# Shaping an antibody interface against SdhE

The surface of FAD assembly factor SdhE poses a problem of mixed chemistry, with charged side chains lying beside hydrophobic ones. A binder has to cover the oily patches while leaving nearby charges either paired or exposed to water. All structures and outcomes here are computed from models, and none is measured.

Target sequence: MTRADTPPSSPDGLPPDGPTREARVKRLKFRSGHRGTKELDILFGAFAERHLDGMAAAELDAFERLLDLPDLEVYDWISGAAEPPAGPVGALVARIRAFRFRPEV

Starting antibody Fv: VH: EVQLVESGGGLVQPGGSLRLSCAASGFTLSDSYMHWVRQAPGKGLEWVGWIDLSDGSTNYADSVKGRFTISADTSKNTAYLQMNSLRAEDTAVYYCARMGGQKILGFLVLEFIEYWGQGTLVTVSS VL: DIQMTQSPSSLSASVGDRVTITCRASQDVSLFFAWYQQKPGKAPKLLIYSIEYRQSGVPSRFSGSGSGTDFTLTISSLQPEDFATYYCQQDFSSSSTFGQGTKVEIK

Computed backbone of the complex, before any changes:
């Protein structure tokens, strides 16, 4: 009885036979601190450690897509040298830029 | 010029509740973290929790999780700590504190607790 | 939670002494490490941020060093106003934590 017509939902939207939400979050936290660019490793590592545990599955999907993108492109978005894409990835970039950002700009 | 002023401390019995306020002046509560930190008499600093004012997310120390709630009302420029199911070990001076941005490598700005209130004493005693 | 362990818990020193305080984190905290000074009856004051950077207005006799899990605060020539309690802090994880404190007293 591993499946019915109404499959059990998981909090992060992962298939029942896939990795657990906890394992996914742990992997994403590790990846965030090991992108390969010092500033991005520091910022993404801390952001992930603080916020990933509270993210819904759709947010985790967007976060994972952001981790898959090249450091040069992401660096330009975070530094403000280029505009991030629209949608969930861009919303995460905005949130990461605001993470521990100066409160009075 | 930046000021944080805590209020609402006092004597309360075990199992009771108390709400602390942290009024900010000289800046607007937004796009930053607010922390609550406590210090039992003669003891060290213990982090209680934070609220991310940009999205309302919170986190708490294990010692208070499920009993304390941090909130903010940006229209009143005030943060709050709701304390329920108080215990004798919750007796402390409670500080509210705000992150300030600190420049380090390149564009990277990290925030550390820079602004502290004067503290308000909470005594939990029967 | 990341445990922060300071050493020593207290020390006695004279004006002019070199004072060294250490802090060990239970895991790597990157640059999310700070030192605070607290005098009796006062709120803590940010002293050193990101391991080694002095906050504005902090005298040059204060320095921070370390990396990974092991950190040191040094006061090169102790002054009368430096008798206080010092705390380390990590803010890398979702649960920030402080060390237990090091009280620096007049000998």
């Amino acid at each position: 009885m591993t499946r019915a017509d109404t499959p059990p939902s998981s909090p992060d939207g992962l298939p029942p036979d896939g990795p657990t939400r906890e394992a996914r979050v742990k992997r994403l936290k590790f990846r965030s601190g090991h992108r390969g660019t010092k500033e991005l490793d520091i910022l993404f590592g801390a952001f992930a450690e603080r916020h990933l545990d509270g993210m819904a599955a759709a947010e985790l999907d967007a976060f994972e897509r952001l981790l898959d993108l090249p450091d040069l492109e992401v660096y330009d978005w975070i530094s403000g040298a280029a505009e991030p894409p629209a949608g969930p990835v861009g919303a995460l970039v905005a949130r990461i830029r605001a993470f521990r950002f100066r409160p009075e700009v | 010029e930046v000021q944080l002023v805590e209020s609402g401390g006092g004597l309360v019995q075990p199992g009771g509740s108390l709400r602390l306020s942290c009024a900010a002046s000289g800046f607007t509560l937004s796009d930053s973290y607010m922390h609550w930190v406590r210090q039992a008499p003669g003891k060290g600093l213990e982090w209680v929790g934070w609220i991310d004012l940009s999205d309302g997310s919170t986190n708490y120390a294990d010692s208070v999780k499920g009993r304390f709630t941090i909130s903010a009302d940006t229209s009143k420029n005030t943060a709050y700590l709701q304390m329920n199911s108080l215990r004798a070990e919750d007796t402390a001076v409670y500080y509210c504190a705000r992150m300030g941005g600190q420049k380090i490598l390149g564009f990277l700005v990290l925030e550390f607790i820079e602004y502290w209130g004067q503290g308000t004493l909470v005594t939990v005693s029967s | 939670d990341i445990q922060m362990t300071q050493s020593p818990s207290s020390l006695s020193a004279s004006v002019g002494d070199r004072v060294t305080i250490t802090c060990r984190a239970s895991q790597d905290v990157s640059l999310f490490f700070a030192w605070y000074q607290q005098k009796p009856g006062k709120a803590p004051k940010l002293l050193i941020y990101s391991i080694e950077y002095r906050q504005s207005g902090v005298p040059s006799r204060f320095s921070g060093s370390g990396s990974g899990t092991d950190f040191t605060l040094t006061i090169s020539s102790l002054q009368p106003e430096d008798f206080a309690t010092y705390y380390c802090q990590q803010d890398f994880s979702s649960s920030s934590t402080f060390g237990q404190g090091t009280k620096v007293e007049i000998k």

H: and L: mark the antibody's heavy and light chains, and unprefixed residues belong to the target. Numbering is sequential along each chain. Each mutant is built on the running best and compared with it.

## 1. H:Leu105Ile + L:Ser30Tyr

These replacements lie in CDR-H3 and CDR-L1. The starting design has no reliable pose, so the old residues have no assignable contacts.

The mutant comes out ahead in the prediction and becomes the running best. H:Ile105 rests against Lys38 and Glu39, and L:Tyr30 against Ile42. Added hydrophobic surface may anchor the antibody, though neither replacement can be credited alone.

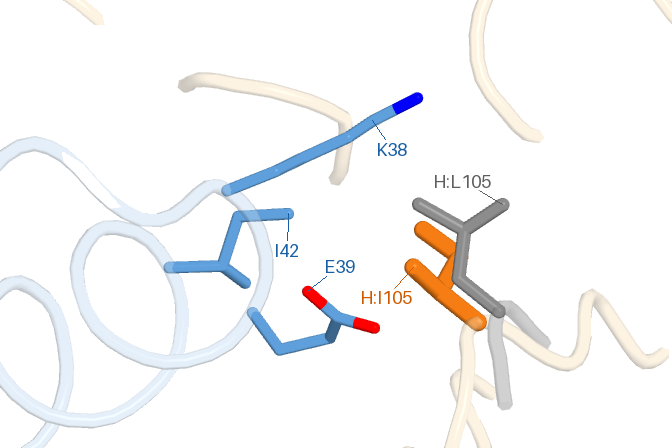
H:Leu105Ile beside Lys38, Glu39 and Ile42, with the old side chain gray, the new one orange and target residues blue. In every panel, a dashed line is a polar contact in that particular model; the text follows the consensus of the predictions, so the two can differ.

## 2. H:Ser54Tyr + H:Glu111Tyr

H:Ser54, in CDR-H2, makes no lasting contact, while H:Glu111, in CDR-H3, forms a salt bridge with Arg102.

The pair is expected to hurt and is dropped. The model no longer places the antibody reliably. Losing the salt bridge could contribute, as could difficulty fitting the rings into this arrangement of loops.

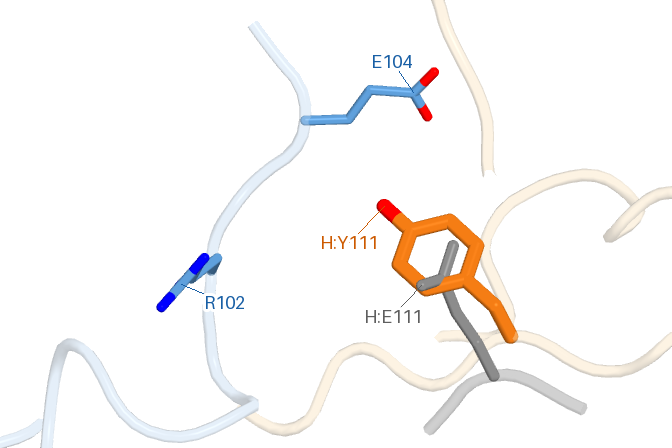
H:Glu111Tyr with Arg102 and Glu104.

## 3. H:Gly106Leu + H:Leu108Ile

Within CDR-H3, H:Gly106 grazes Glu39, and H:Leu108 lies against Ile42 and Leu43.

This mutant falls behind in the prediction, with no dependable pose. Isoleucine branches closer to the backbone than leucine and may fit that hydrophobic patch poorly, but the lost glycine could also matter.

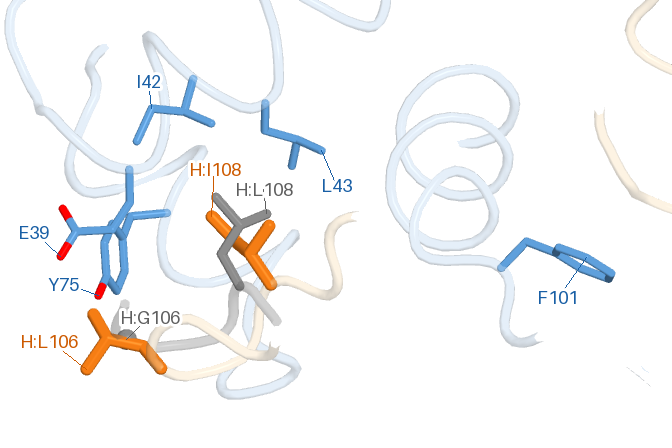
H:Leu108Ile and H:Gly106Leu with Glu39, Ile42, Leu43, Tyr75 and Phe101.

## 4. H:Asp31Glu + L:Phe92Asn

H:Asp31, in CDR-H1, hydrogen-bonds to Arg102 through its own backbone. L:Phe92, in CDR-L3, covers Gly45, Ala46 and Glu49.

The prediction puts the mutant behind, and its placement is uncertain. Small, polar asparagine is plausibly a poor cover for that helix face, although the longer acid may share the blame.

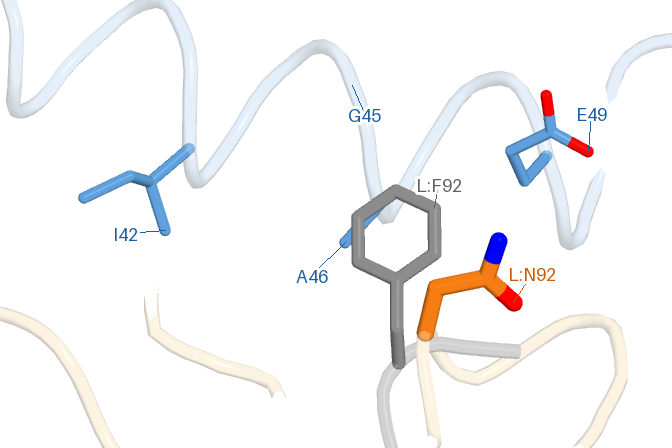
L:Phe92Asn with Ile42, Gly45, Ala46 and Glu49.

## 5. H:Asp31Asn

Here the residue whose backbone meets Arg102 loses its charge but keeps roughly its shape.

The replacement is expected to hurt, and no clear pose emerges. A backbone bond does not explain a side-chain preference, but longer-range attraction to the arginine might.

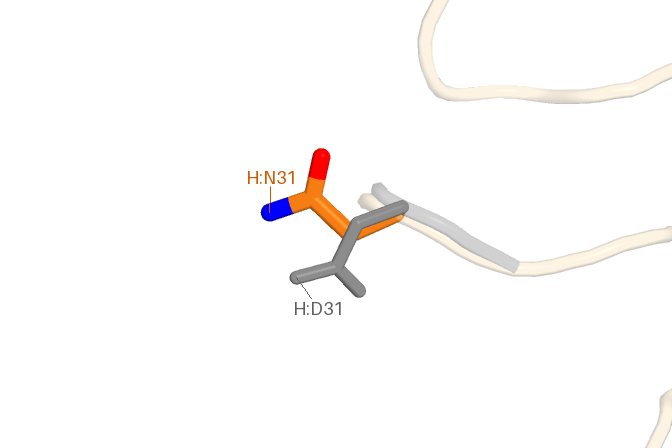
H:Asp31Asn laid onto the earlier design's pose, with no target residue near enough to draw.

## 6. H:Gly106Phe + L:Phe92Leu

H:Gly106 only brushes Glu39, whereas L:Phe92 sits on Gly45, Ala46 and Glu49.

The prediction is about level, so the running best stays. In a shifted pose, H:Phe106 meets Lys38 and Ile42, while L:Leu92 touches Ala46 and Glu49 and bonds through its backbone to Arg50. However, H:Phe107 leaves Ile78 and Ser79, and H:Leu108 leaves Leu43. Gains and losses appear to cancel.

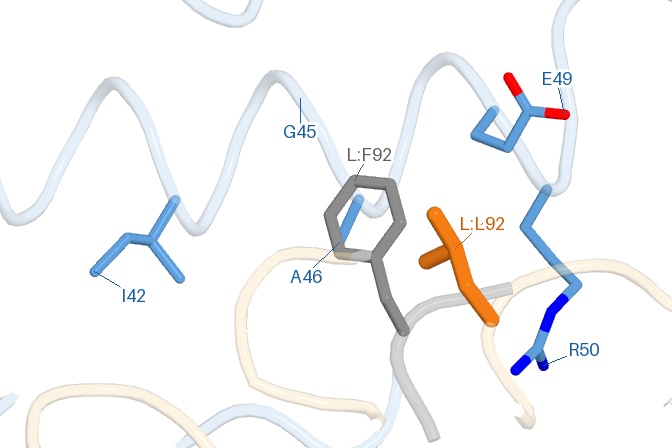
L:Phe92Leu with Ile42, Gly45, Ala46, Glu49 and Arg50.

## 7. H:Tyr33Glu + H:Phe107Trp

H:Tyr33, in CDR-H1, lightly touches Arg50 and Arg102. H:Phe107, in CDR-H3, nestles among Glu39, Tyr75, Ile78, Ser79 and Phe101.

The mutant comes out behind in the prediction and lacks a settled pose. Tryptophan may be too large for this pocket, or removing the tyrosine ring may be costly.

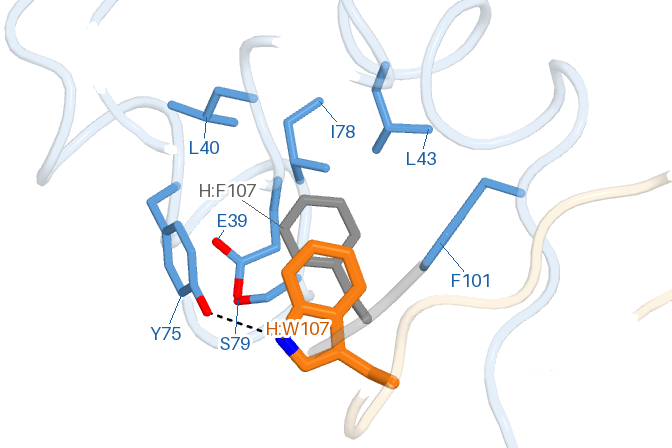
H:Phe107Trp with Glu39, Leu40, Leu43, Tyr75, Ile78, Ser79 and Phe101.

## 8. H:Asp31Leu

A hydrophobic side chain replaces the aspartate whose backbone bonds to Arg102.

Leucine is expected to hurt, and the pose becomes unreliable. Like asparagine, it removes the negative charge. The glutamate mutant keeps that charge and also trails, but its second replacement clouds the comparison.

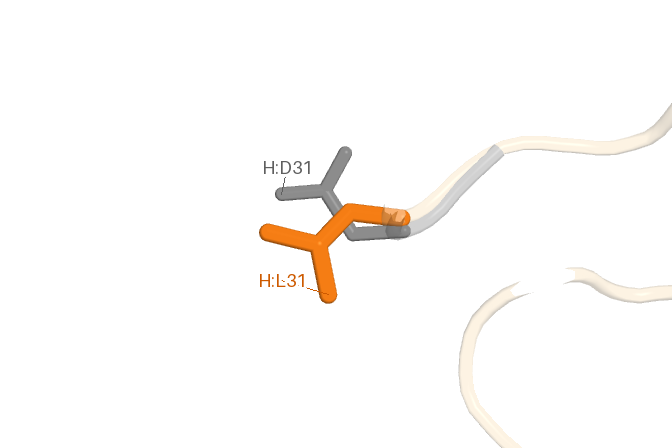
H:Asp31Leu laid onto the earlier design's pose, with no target residue within drawing range.

## 9. L:Tyr30Arg

In the running best, the ring of L:Tyr30 leans on Ile42.

Arginine lands behind in the prediction, without a trustworthy placement. A flexible, charged chain probably covers isoleucine less well than an aromatic ring does.

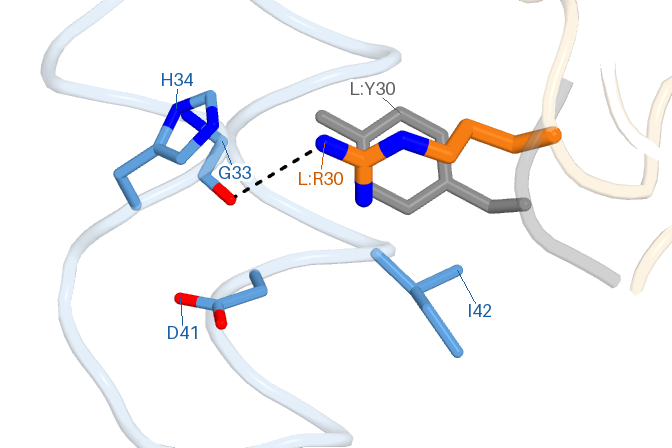
L:Tyr30Arg with Gly33, His34, Asp41 and Ile42.

## 10. H:Phe107Ile + L:Tyr30Arg

H:Phe107 fills the pocket around Tyr75 and Ile78, and L:Tyr30 contacts Ile42.

Together the replacements are expected to hurt, and the pose is unresolved. L:Tyr30Arg already does this alone, so little can be inferred about the isoleucine.

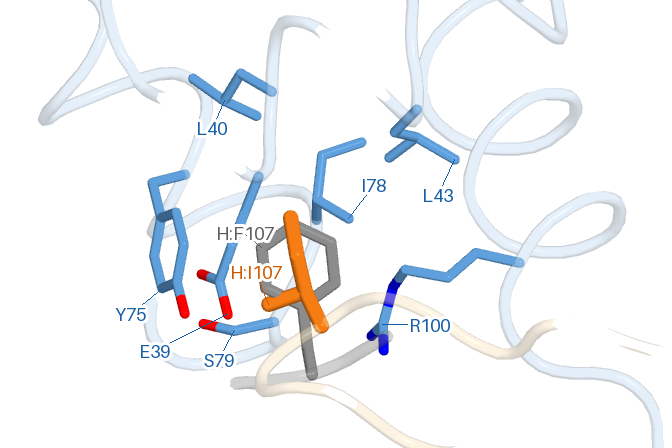
H:Phe107Ile with Glu39, Leu40, Leu43, Tyr75, Ile78, Ser79 and Arg100.

## 11. H:Phe107Ile + L:Ser94Tyr

The same pocket phenylalanine changes, now alongside L:Ser94, which touches Arg50 from CDR-L3.

The prediction shows essentially no change, and neither replacement is kept. The pose moves, and L:Tyr94 meets Pro103. H:Ile107 retains Glu39, Tyr75, Ile78 and Ser79, loses Phe101 and adds a bond from its backbone to Glu39. The pocket seems to tolerate a smaller hydrophobic residue, at least in this pairing.

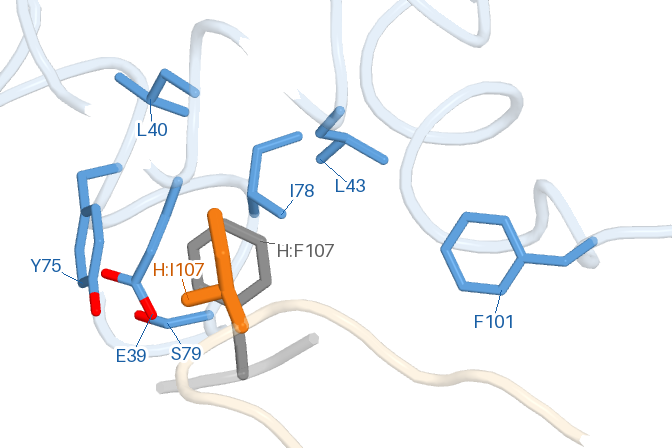
H:Phe107Ile with Glu39, Leu40, Leu43, Tyr75, Ile78, Ser79 and Phe101.

## 12. H:Glu111Tyr + L:Phe32Leu

H:Glu111 pairs with Arg102, and L:Phe32, in CDR-L1, presses on Ile42 and Ala46.

This mutant comes out far ahead in the prediction and becomes the running best. H:Tyr111 lies along Glu104 and hydrogen-bonds to its backbone, while L:Leu32 meets Phe101. Elsewhere, H:Ser54 bonds to Arg102, H:Leu108 reaches Glu39, and L:Tyr30 bonds to the Gly33 backbone. The smaller leucine may let the interface reseat, making the salt bridge dispensable.

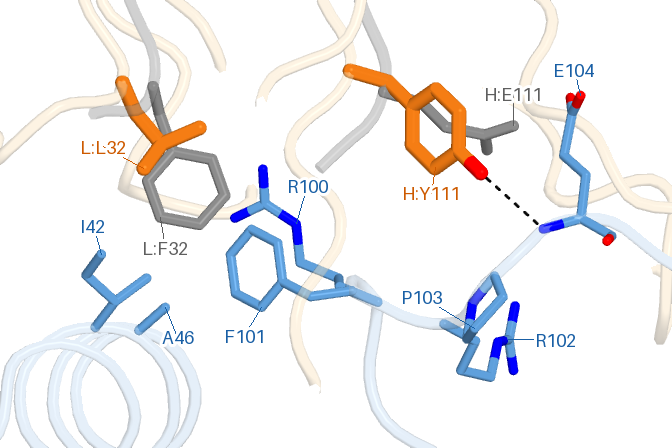
L:Phe32Leu and H:Glu111Tyr with Ile42, Ala46, Arg100, Phe101, Arg102, Pro103 and Glu104.

## 13. H:Ser54Tyr

H:Ser54 now makes a hydrogen bond to Arg102.

Tyrosine is expected to help and joins the running best. It packs against Arg102, plausibly because aromatic rings suit arginine's flat, charged group, and the H:Thr58 backbone gains a bond to Arg50. This design differs from mutant 2 only by L:Phe32Leu, so that leucine appears decisive when both tyrosines are present.

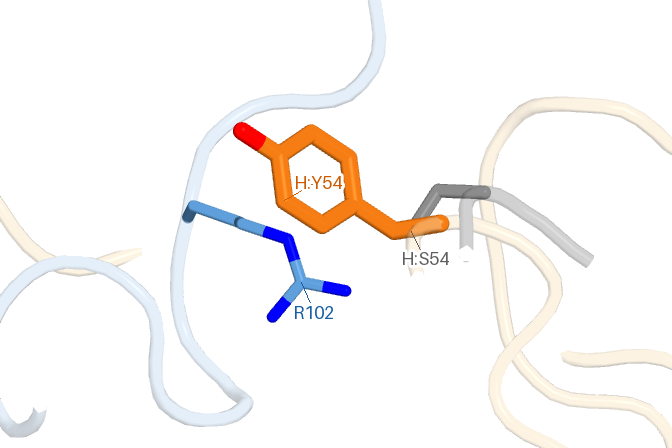
H:Ser54Tyr with Arg102.

## 14. H:Tyr111Glu + L:Leu32Phe

Both positions return to their starting residues. H:Tyr111 currently lies on Glu104 and bonds to the backbones of Arg102 and Glu104, while L:Leu32 touches Phe101.

The mutant drops far behind in the prediction. H:Glu111 regains its Arg102 salt bridge, and L:Phe32 contacts Ile42, Ala46 and Arg100. Other contacts appear, including a salt bridge from L:Asp91 to Arg50, but H:Tyr33 loses Arg100, H:Tyr54 slips from Arg102 to Ala98, and H:Thr58 loses Arg50. The new charge pairs apparently cannot compensate for this rearrangement.

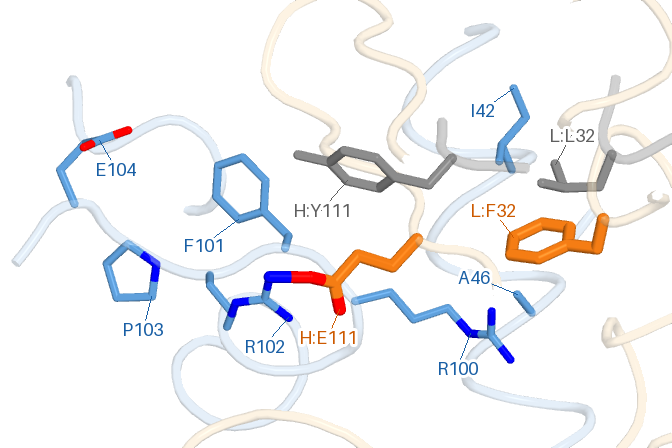
H:Tyr111Glu and L:Leu32Phe with Ile42, Ala46, Arg100, Phe101, Arg102, Pro103 and Glu104.

## 15. H:Val109Phe + L:Asp91Asn

H:Val109, in CDR-H3, pairs backbone to backbone with Phe101 and touches Pro103. L:Asp91, in CDR-L3, holds Arg100 through a salt bridge and a bond from its own backbone.

These replacements are expected to hurt greatly, and no convincing pose remains. The ring may crowd the backbone pairing, and asparagine cannot form the salt bridge, but their effects cannot be separated.

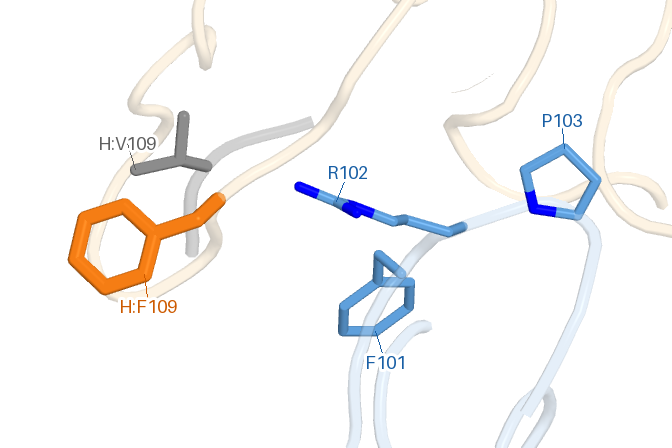
H:Val109Phe with Phe101, Arg102 and Pro103.

## What this target asks of a binder

The overall best is mutant 13, carrying H:Ser54Tyr + H:Leu105Ile + H:Glu111Tyr + L:Ser30Tyr + L:Phe32Leu. It comes out far ahead of the start in the prediction, with a confidently modelled interface.

Final sequence: VH: EVQLVESGGGLVQPGGSLRLSCAASGFTLSDSYMHWVRQAPGKGLEWVGWIDLYDGSTNYADSVKGRFTISADTSKNTAYLQMNSLRAEDTAVYYCARMGGQKIIGFLVLYFIEYWGQGTLVTVSS VL: DIQMTQSPSSLSASVGDRVTITCRASQDVYLLFAWYQQKPGKAPKLLIYSIEYRQSGVPSRFSGSGSGTDFTLTISSLQPEDFATYYCQQDFSSSSTFGQGTKVEIK

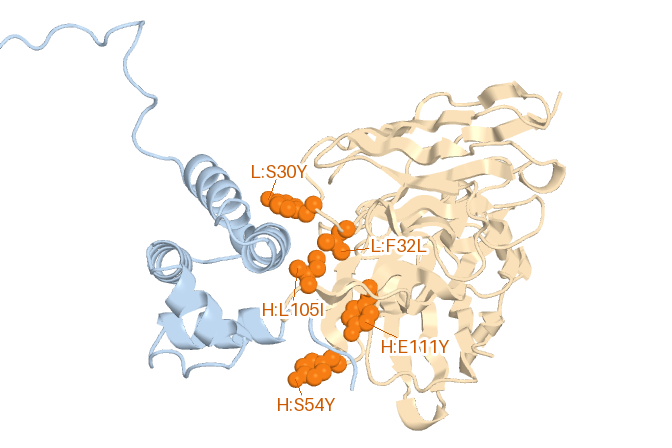
The final complex, with the target pale blue, the binder pale orange and side chains that differ from the start as orange spheres.

The predictions favor hydrophobic coverage of the target's helices. H:Ile105 rests on Glu39, H:Phe107 occupies the Tyr75 and Ile78 pocket, and H:Leu108 and H:Leu110 bridge Ile42 and Phe101. L:Tyr30 and L:Leu31 also cover Ile42, while L:Phe92 covers Gly45 and Ala46.

Along the target's C-terminal loop, the models favor compact L:Leu32 against Phe101, backbone pairing through H:Val109, and tyrosines at H:33, H:54 and H:111 against Arg100, Arg102 and Glu104. The same target residues find opposite charges in L:Asp91, H:Asp52 and H:Arg98, respectively, though none of these salt bridges is tested alone.

The predictions argue against arginine at L:30, phenylalanine at L:32 alongside the new heavy-chain tyrosines, and, in the earlier pose, asparagine or leucine at H:31. More tentatively, since the evidence comes from paired replacements, they discourage larger side chains at H:107 and H:109, a small polar one at L:92, and removing the charge at L:91.